# Exploring side chains in a minibinder against a PaaI family thioesterase

The target was a PaaI family thioesterase from Euzebyales, possibly one domain of the full protein. The site lay mostly on its strands, where hydrophobic L79, F108, W110 and L133 accompanied charged E80, D84, R129 and R131.

Target sequence: MPTPEEVRRRFAGTPLYPLLGIALVEIEPDRVVAAMTAAAVHCNIDGVVHGGLYGLLADTAMGCAARTGQSAGSRNKTLEMSVDFFAGAAAGDRLRAEGVVTARAGRFAWAEATVTAAPGDEPPRPIGRARSLNYEVPSG

The starting binder had 68 residues and met this surface with two helices and their connecting loop.

Starting sequence: MRRRRPMSPELRRRFREVKASLRRQVDAVQRLVAAGELDREELAELGEALGEAHHRQIEALRREWEAE

Computed backbone of the complex, before any changes:
Amino acid sequence: MPTPEEVRRRFAGTPLYPLLGIALVEIEPDRVVAAMTAAAVHCNIDGVVHGGLYGLLADTAMGCAARTGQSAGSRNKTLEMSVDFFAGAAAGDRLRAEGVVTARAGRFAWAEATVTAAPGDEPPRPIGRARSLNYEVPSG
Amino acid sequence: MRRRRPMSPELRRRFREVKASLRRQVDAVQRLVAAGELDREELAELGEALGEAHHRQIEALRREWEAE
Repeated sequence: MPTPEEVRRRFAGTPLYPLLGIALVEIEPDRVVAAMTAAAVHCNIDGVVHGGLYGLLADTAMGCAARTGQSAGSRNKTLEMSVDFFAGAAAGDRLRAEGVVTARAGRFAWAEATVTAAPGDEPPRPIGRARSLNYEVPSG
Repeated sequence: MRRRRPMSPELRRRFREVKASLRRQVDAVQRLVAAGELDREELAELGEALGEAHHRQIEALRREWEAE
């Protein structure tokens, strides 16, 4: 099974994440937290964070959580995902997605995520929620 | 005899979304079957797991409803 180090290494090899400022801040079996700080580049003209980034951050957390139970050399594929949007976020907000695997069967993993935003020094508040079905694509 | 309280519009929407998610998951699995990615044993195991995952989600929403 991939170790936290293997999950982090594959994550670090993906150029999209440093480009957007996304990092994995906690990696445990079946639980991964991804984080980013919103900046102007993440926002529309009104300074509101694009809702698609809630989905990306959540899928990152859920997919990496699924990876912790998959075979070395395999890849995770998100087969289905849904995202609920509760509230907006703005530049400067610290965003987090906590992805948790809730069930596994064979090459499949069901995951859920909560997405929170923490403006300034304020406590984090929920801004979205996601669910996904993940599939382990075997190595060659 | 006893009736349940009316479900809030938000909770009702979440019940609908859980059911829609199950449908999408079944569709995704069926595409894997059509592509030859699953054998019979994997499909049977998956069917049980889909049912269990759905049941857990529904029960969690029922607990929220009872707590409202």

All structures and effects on binding here were a prediction model's estimates, not measurements. Each round made replacements in the best design so far and was compared with it.

## Round 1: Positions 25, 38 and 49

Changing Q to R at position 25, L to I at position 38 and A to T at position 49 had a negative predicted effect. No reliable complex emerged. Originally, Q25 hydrogen-bonded to target E80 and W110, L38 lay against target F108, and A49 against W110. No single replacement could be blamed.

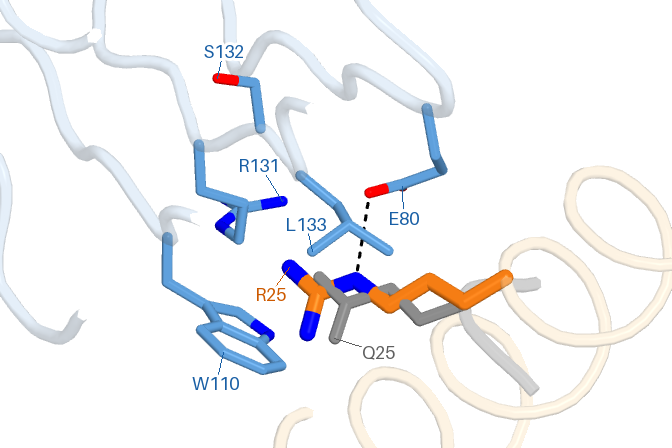
Q to R at position 25 near target E80, W110 and L133, with the old side chain gray, the new orange and target residues blue. Dashes in these pictures mark polar contacts in a single prediction; the discussion ignores those that don't recur across predictions.

## Round 2: Position 46

With L to A at position 46, the design scored above the start and was kept. In the second helix, leucine had contacted target F108 and W110, whereas alanine touched only F108. Binder V29 now reached F108 too, and binder E45 met target A105 and G106. The smaller side chain may have let the helices settle more comfortably.

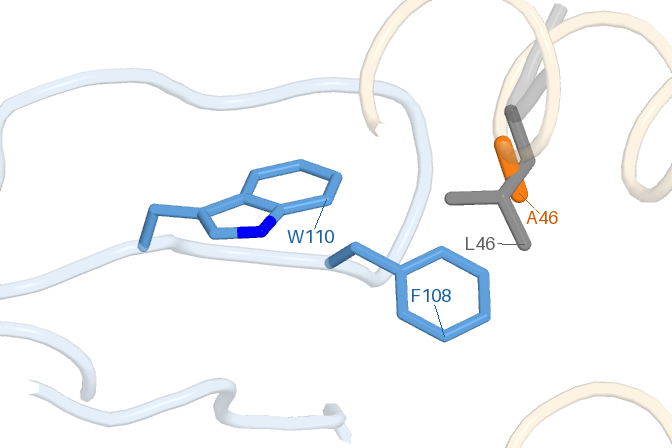
L to A at position 46, beside target F108 and W110.

## Round 3: Position 45

Swapping E to L at position 45 left the prediction essentially unchanged, and E45 stayed. Glutamate had rested on target A105 and hydrogen-bonded to the G106 backbone, while leucine only grazed A105. Those contacts seemed dispensable, or were offset by a new hydrogen bond from binder E37 to target Y135.

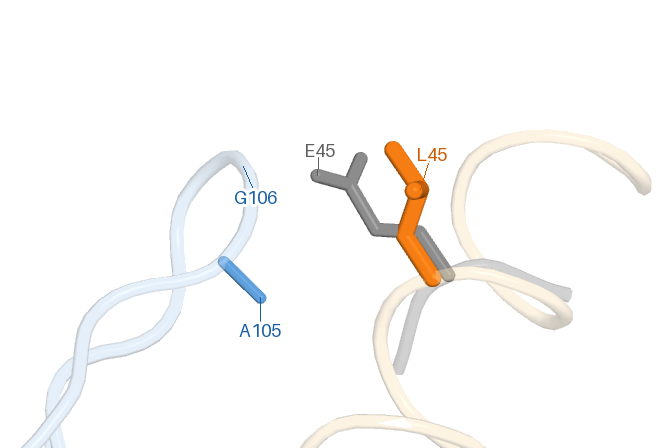
E to L at position 45, with target A105 and G106.

## Round 4: Position 14

The predicted effect of R to P at position 14 was negative. Proline removed a positive charge near target R129 but hardly touched that residue. Lacking a backbone amide hydrogen, it may also have disturbed the first helix.

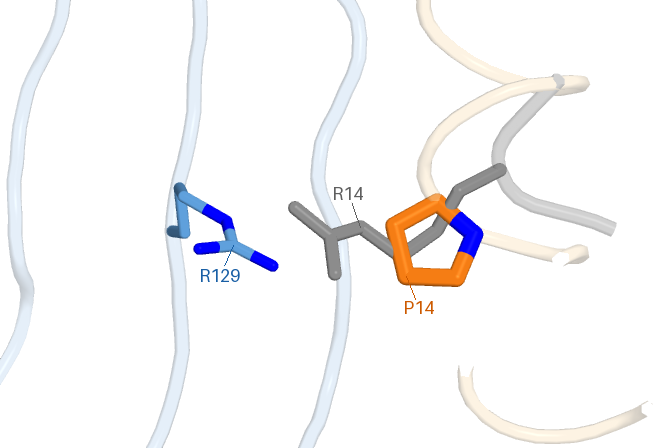
R to P at position 14, near target R129.

## Round 5: Position 24

R to P at position 24 scored far below the best design so far. Arginine had lain against target E80 and formed a salt bridge with it. With proline, the binder could not be placed reliably, plausibly reflecting both the lost charge pair and a strained first helix.

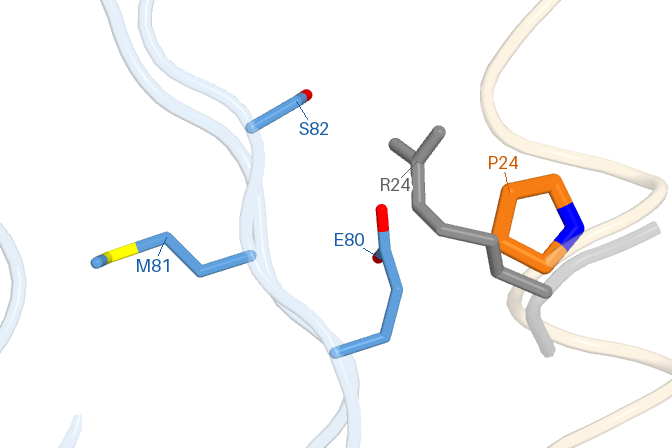
R to P at position 24, with target E80, M81 and S82.

## Round 6: Position 32

Changing L to R at position 32 had a strongly negative predicted effect. Late in the first helix, leucine had nestled against target F108 and Y135. Arginine left the binding arrangement uncertain, probably because a charge suited this aromatic patch poorly.

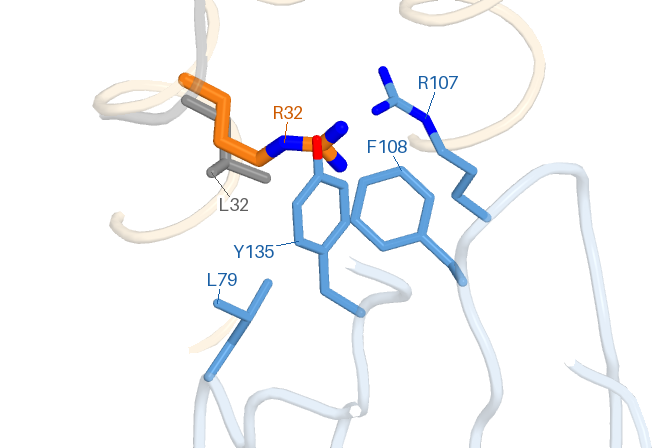
L to R at position 32, overlaid on the earlier design's pose near target F108 and Y135.

## Round 7: Position 24

The variant with R to H at position 24 scored below the best design so far. Histidine, shorter and mostly uncharged, only brushed target E80, and binder E45 lost its packing on target A105. Since histidine is compatible with a helix, this suggested that the salt bridge itself mattered.

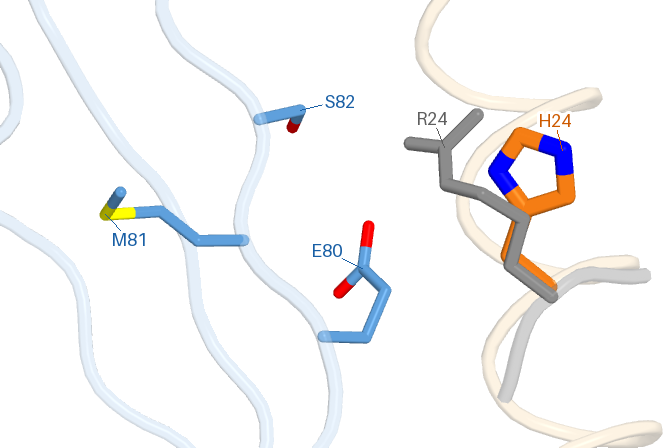
R to H at position 24, with target E80, M81 and S82.

## Round 8: Positions 24, 38 and 57

Together, R to N at position 24, L to F at position 38 and Q to W at position 57 had a strongly negative predicted effect. No dependable structure resulted. Asparagine could not supply the salt bridge to target E80. Larger rings replaced L38, which had contacted target F108 and Y135, and Q57, which had skimmed target E112 and R131. Any of these could have contributed.

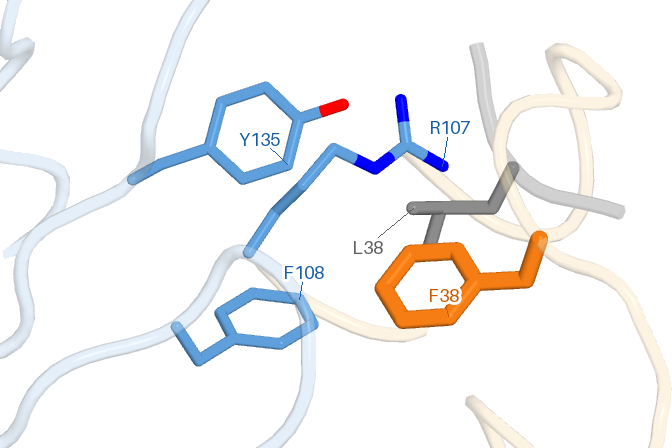
L to F at position 38, beside target R107, F108 and Y135.

## Round 9: Position 17

E to S at position 17 scored far above the best design so far and was carried forward. This first-helix glutamate had sat near target D84, another negative charge. Serine instead hydrogen-bonded to both D84 and target R131. Nearby, binder R14 gained packing on target D84 and F86, and binder V18 on R131, although binder E45 lost its contacts. Relieving the repulsion probably let this end of the helix fit closer.

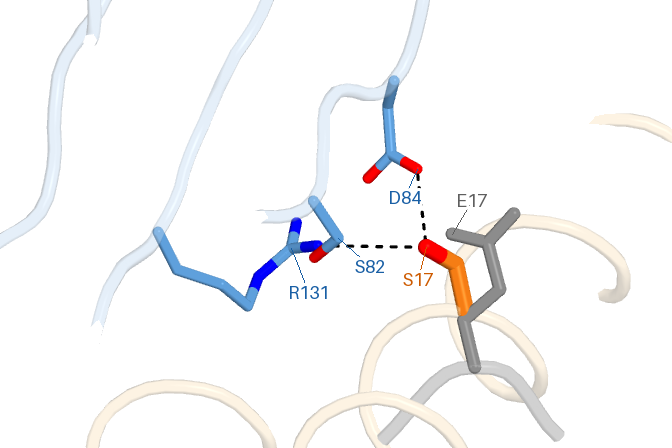
E to S at position 17, with target S82, D84 and R131.

## Round 10: Position 49

For A to V at position 49, the predicted effect was strongly negative. Alanine had touched target W110, and valine added target A103, R104, A105 and F108. However, binder R14 lost its packing on target D84 and F86, and binder S17 its bond to D84. Extra bulk on the second helix may have shifted this particular design, at the first helix's expense.

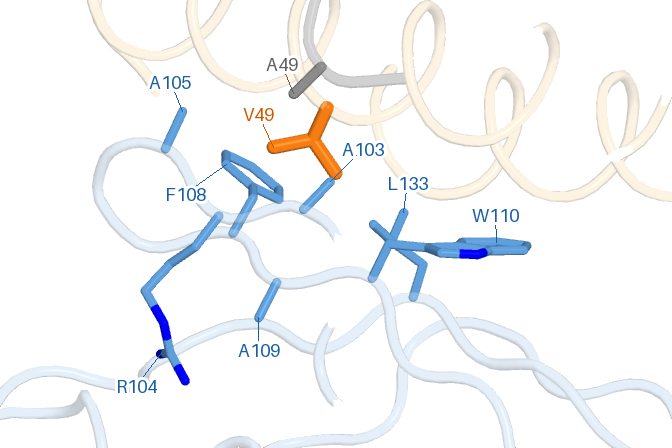
A to V at position 49, among target A103, R104, A105, F108 and W110.

## Round 11: Positions 17, 29 and 56

Combining S to G at position 17, V to L at position 29 and R to H at position 56 scored about level, and none was kept. Glycine gave up serine's hydrogen bonds, leucine retained the contact with target F108, and histidine exchanged a salt bridge to target E112 for a hydrogen bond. Removing glutamate at 17 may have mattered more than adding serine, though the other replacements could have masked a loss.

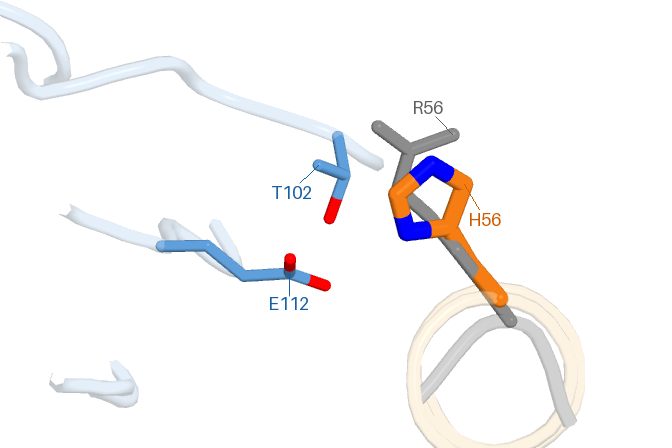
R to H at position 56, near target T102 and E112.

## Round 12: Position 14

R to L at position 14 fell far below the best design so far. Leucine preserved the packing on target D84 and F86 and removed the like charge near target R129, which paired with binder E64. Binder V18 lost contact with target R131, but these changes did not readily explain so large a drop.

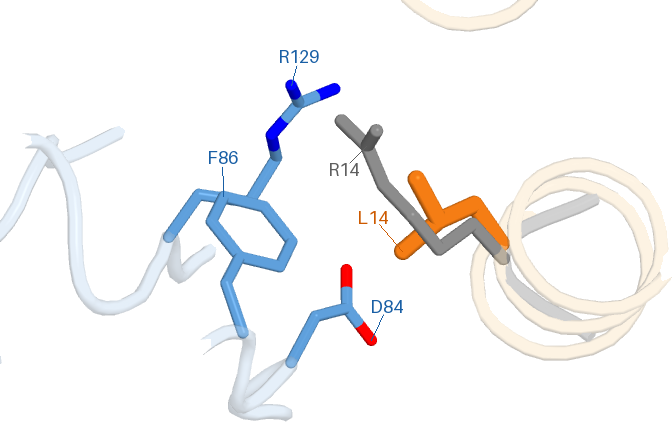
R to L at position 14, with target D84, F86 and R129.

## Round 13: Position 38

The predicted effect was strongly negative for L to K at position 38. This loop leucine had leaned on target F108, and lysine yielded no trustworthy complex. A positive charge was probably unwelcome beside that ring and target R107.

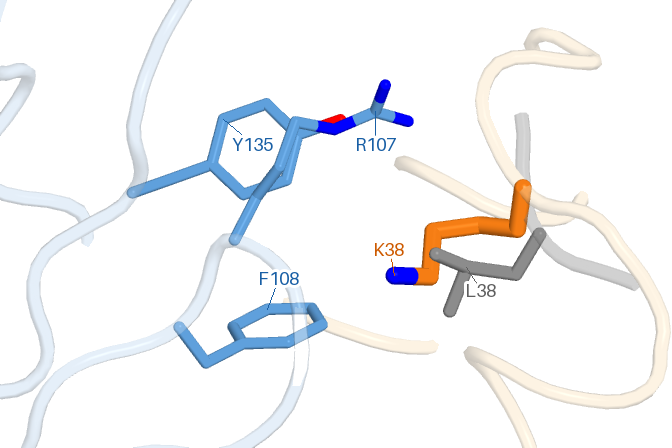
L to K at position 38, near target R107, F108 and Y135.

## Round 14: Position 21

With S to A at position 21, the design scored far below the best design so far. Serine had hydrogen-bonded to target E80 and rested against R131, while alanine scarcely reached either. Binder R14 and S17 also lost contacts with target D84, suggesting that this one hydroxyl helped position the first helix.

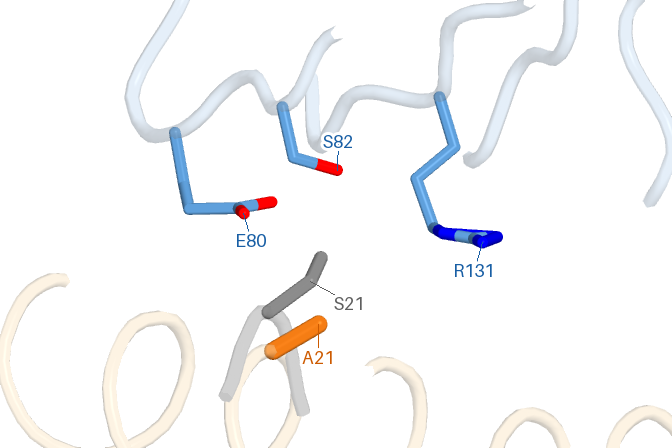
S to A at position 21, with target E80, S82 and R131.

## Round 15: Positions 14, 29 and 53

R to L at position 14, V to I at position 29 and A to V at position 53 jointly had a positive predicted effect, and all were kept. L14 again contacted target D84 and F86, with binder E64 pairing with target R129. I29 reached target L133 as well as F108, and V53 stayed on target W110. Since L14 alone had scored poorly, fuller hydrophobic packing from one or both companions probably made the difference.

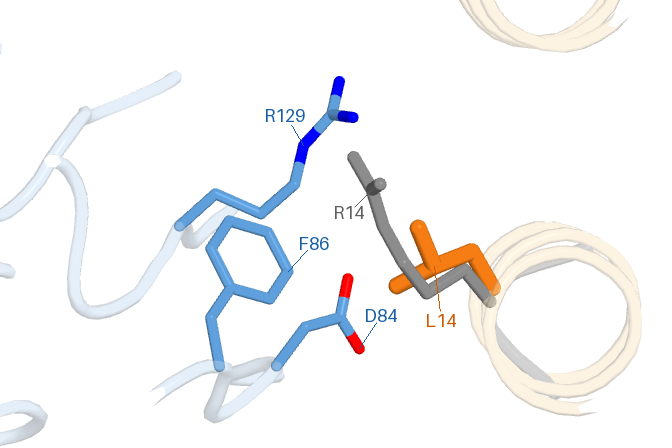
R to L at position 14, beside target D84, F86 and R129.

## Round 16: Position 49

A to V at position 49, tried in this new background, had a roughly neutral predicted effect and was not kept. Valine touched target A105 and W110, and the first helix held its contacts, unlike in round 10. The cost of bulk here apparently depended on the surrounding residues.

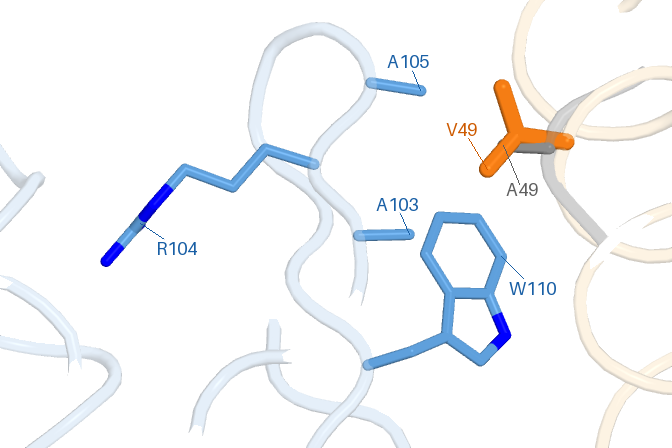
A to V at position 49, with target A103, R104, A105 and W110.

## Round 17: Position 38

L to I at position 38 scored on a par with the best design so far, so leucine remained. Isoleucine, similar in size and equally nonpolar, kept target F108 and added Y135 without evident benefit.

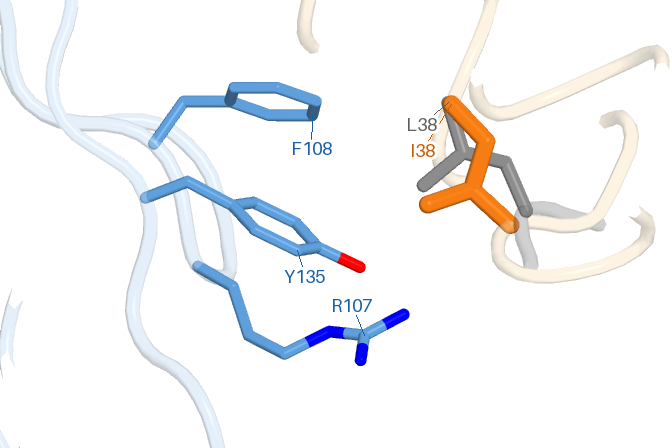
L to I at position 38, beside target R107, F108 and Y135.

## Round 18: Position 38

Changing L to F at position 38 had a negative predicted effect. The ring lay against target R107 and Y135 but lost F108. Alongside the isoleucine and lysine results, this suggested a preference for a medium-sized aliphatic side chain.

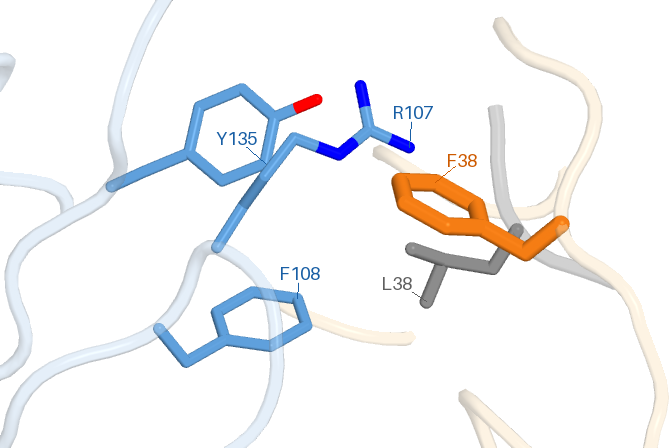
L to F at position 38, near target R107, F108 and Y135.

## Round 19: Position 61

L to I at position 61 made little predicted difference and was not adopted. This second-helix leucine had only grazed target R129, and isoleucine made no lasting contact. Binder V18 regained target R131 while binder L14 lost target F86, perhaps an even trade.

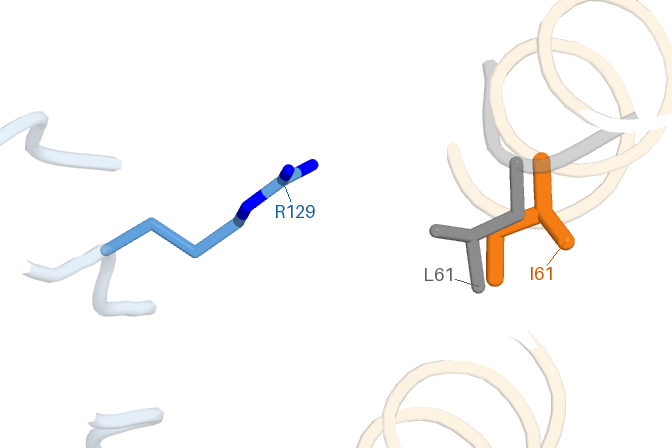
L to I at position 61, near target R129.

## What this target wants

The best design came from round 15 and carried L14, S17, I29, A46 and V53. It scored far above the start, with a confidently predicted interface.

Final sequence: MRRRRPMSPELRRLFRSVKASLRRQVDAIQRLVAAGELDREELAEAGEALGEVHHRQIEALRREWEAE

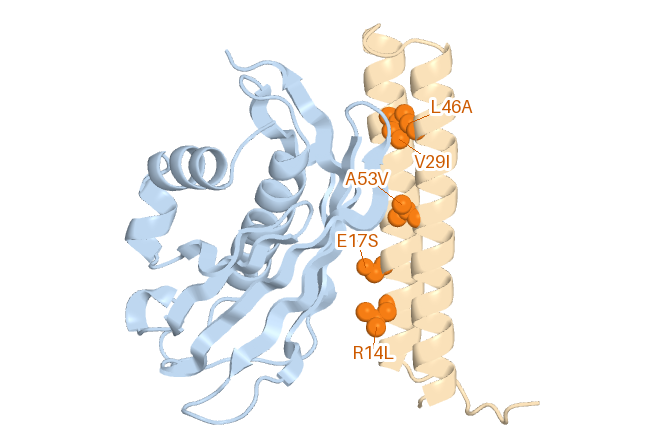
The final complex, with the target pale blue, the binder pale orange and side chains differing from the start as orange spheres.

Along the target's charged stretch, the predictions favored a small, uncharged residue at binder position 17 near D84, serine at 21 to hydrogen-bond with E80, and arginine at 24 for its salt bridge. Binder Q25 also bonded to target E80 and W110, but was never tested alone.

Around target F108, W110, L133 and Y135, they favored nonpolar side chains of fitting size: leucine at binder position 32, leucine or isoleucine at 38, and alanine at 46, with alanine the safer choice at 49. Binder L14, I29 and V53 were supported only as a set.

The predictions argued against an acid facing target D84, positive charges at binder positions 32 or 38, an aromatic ring at 38, and proline in the first helix. Added contacts did not reliably help, especially when they came with losses elsewhere in the interface.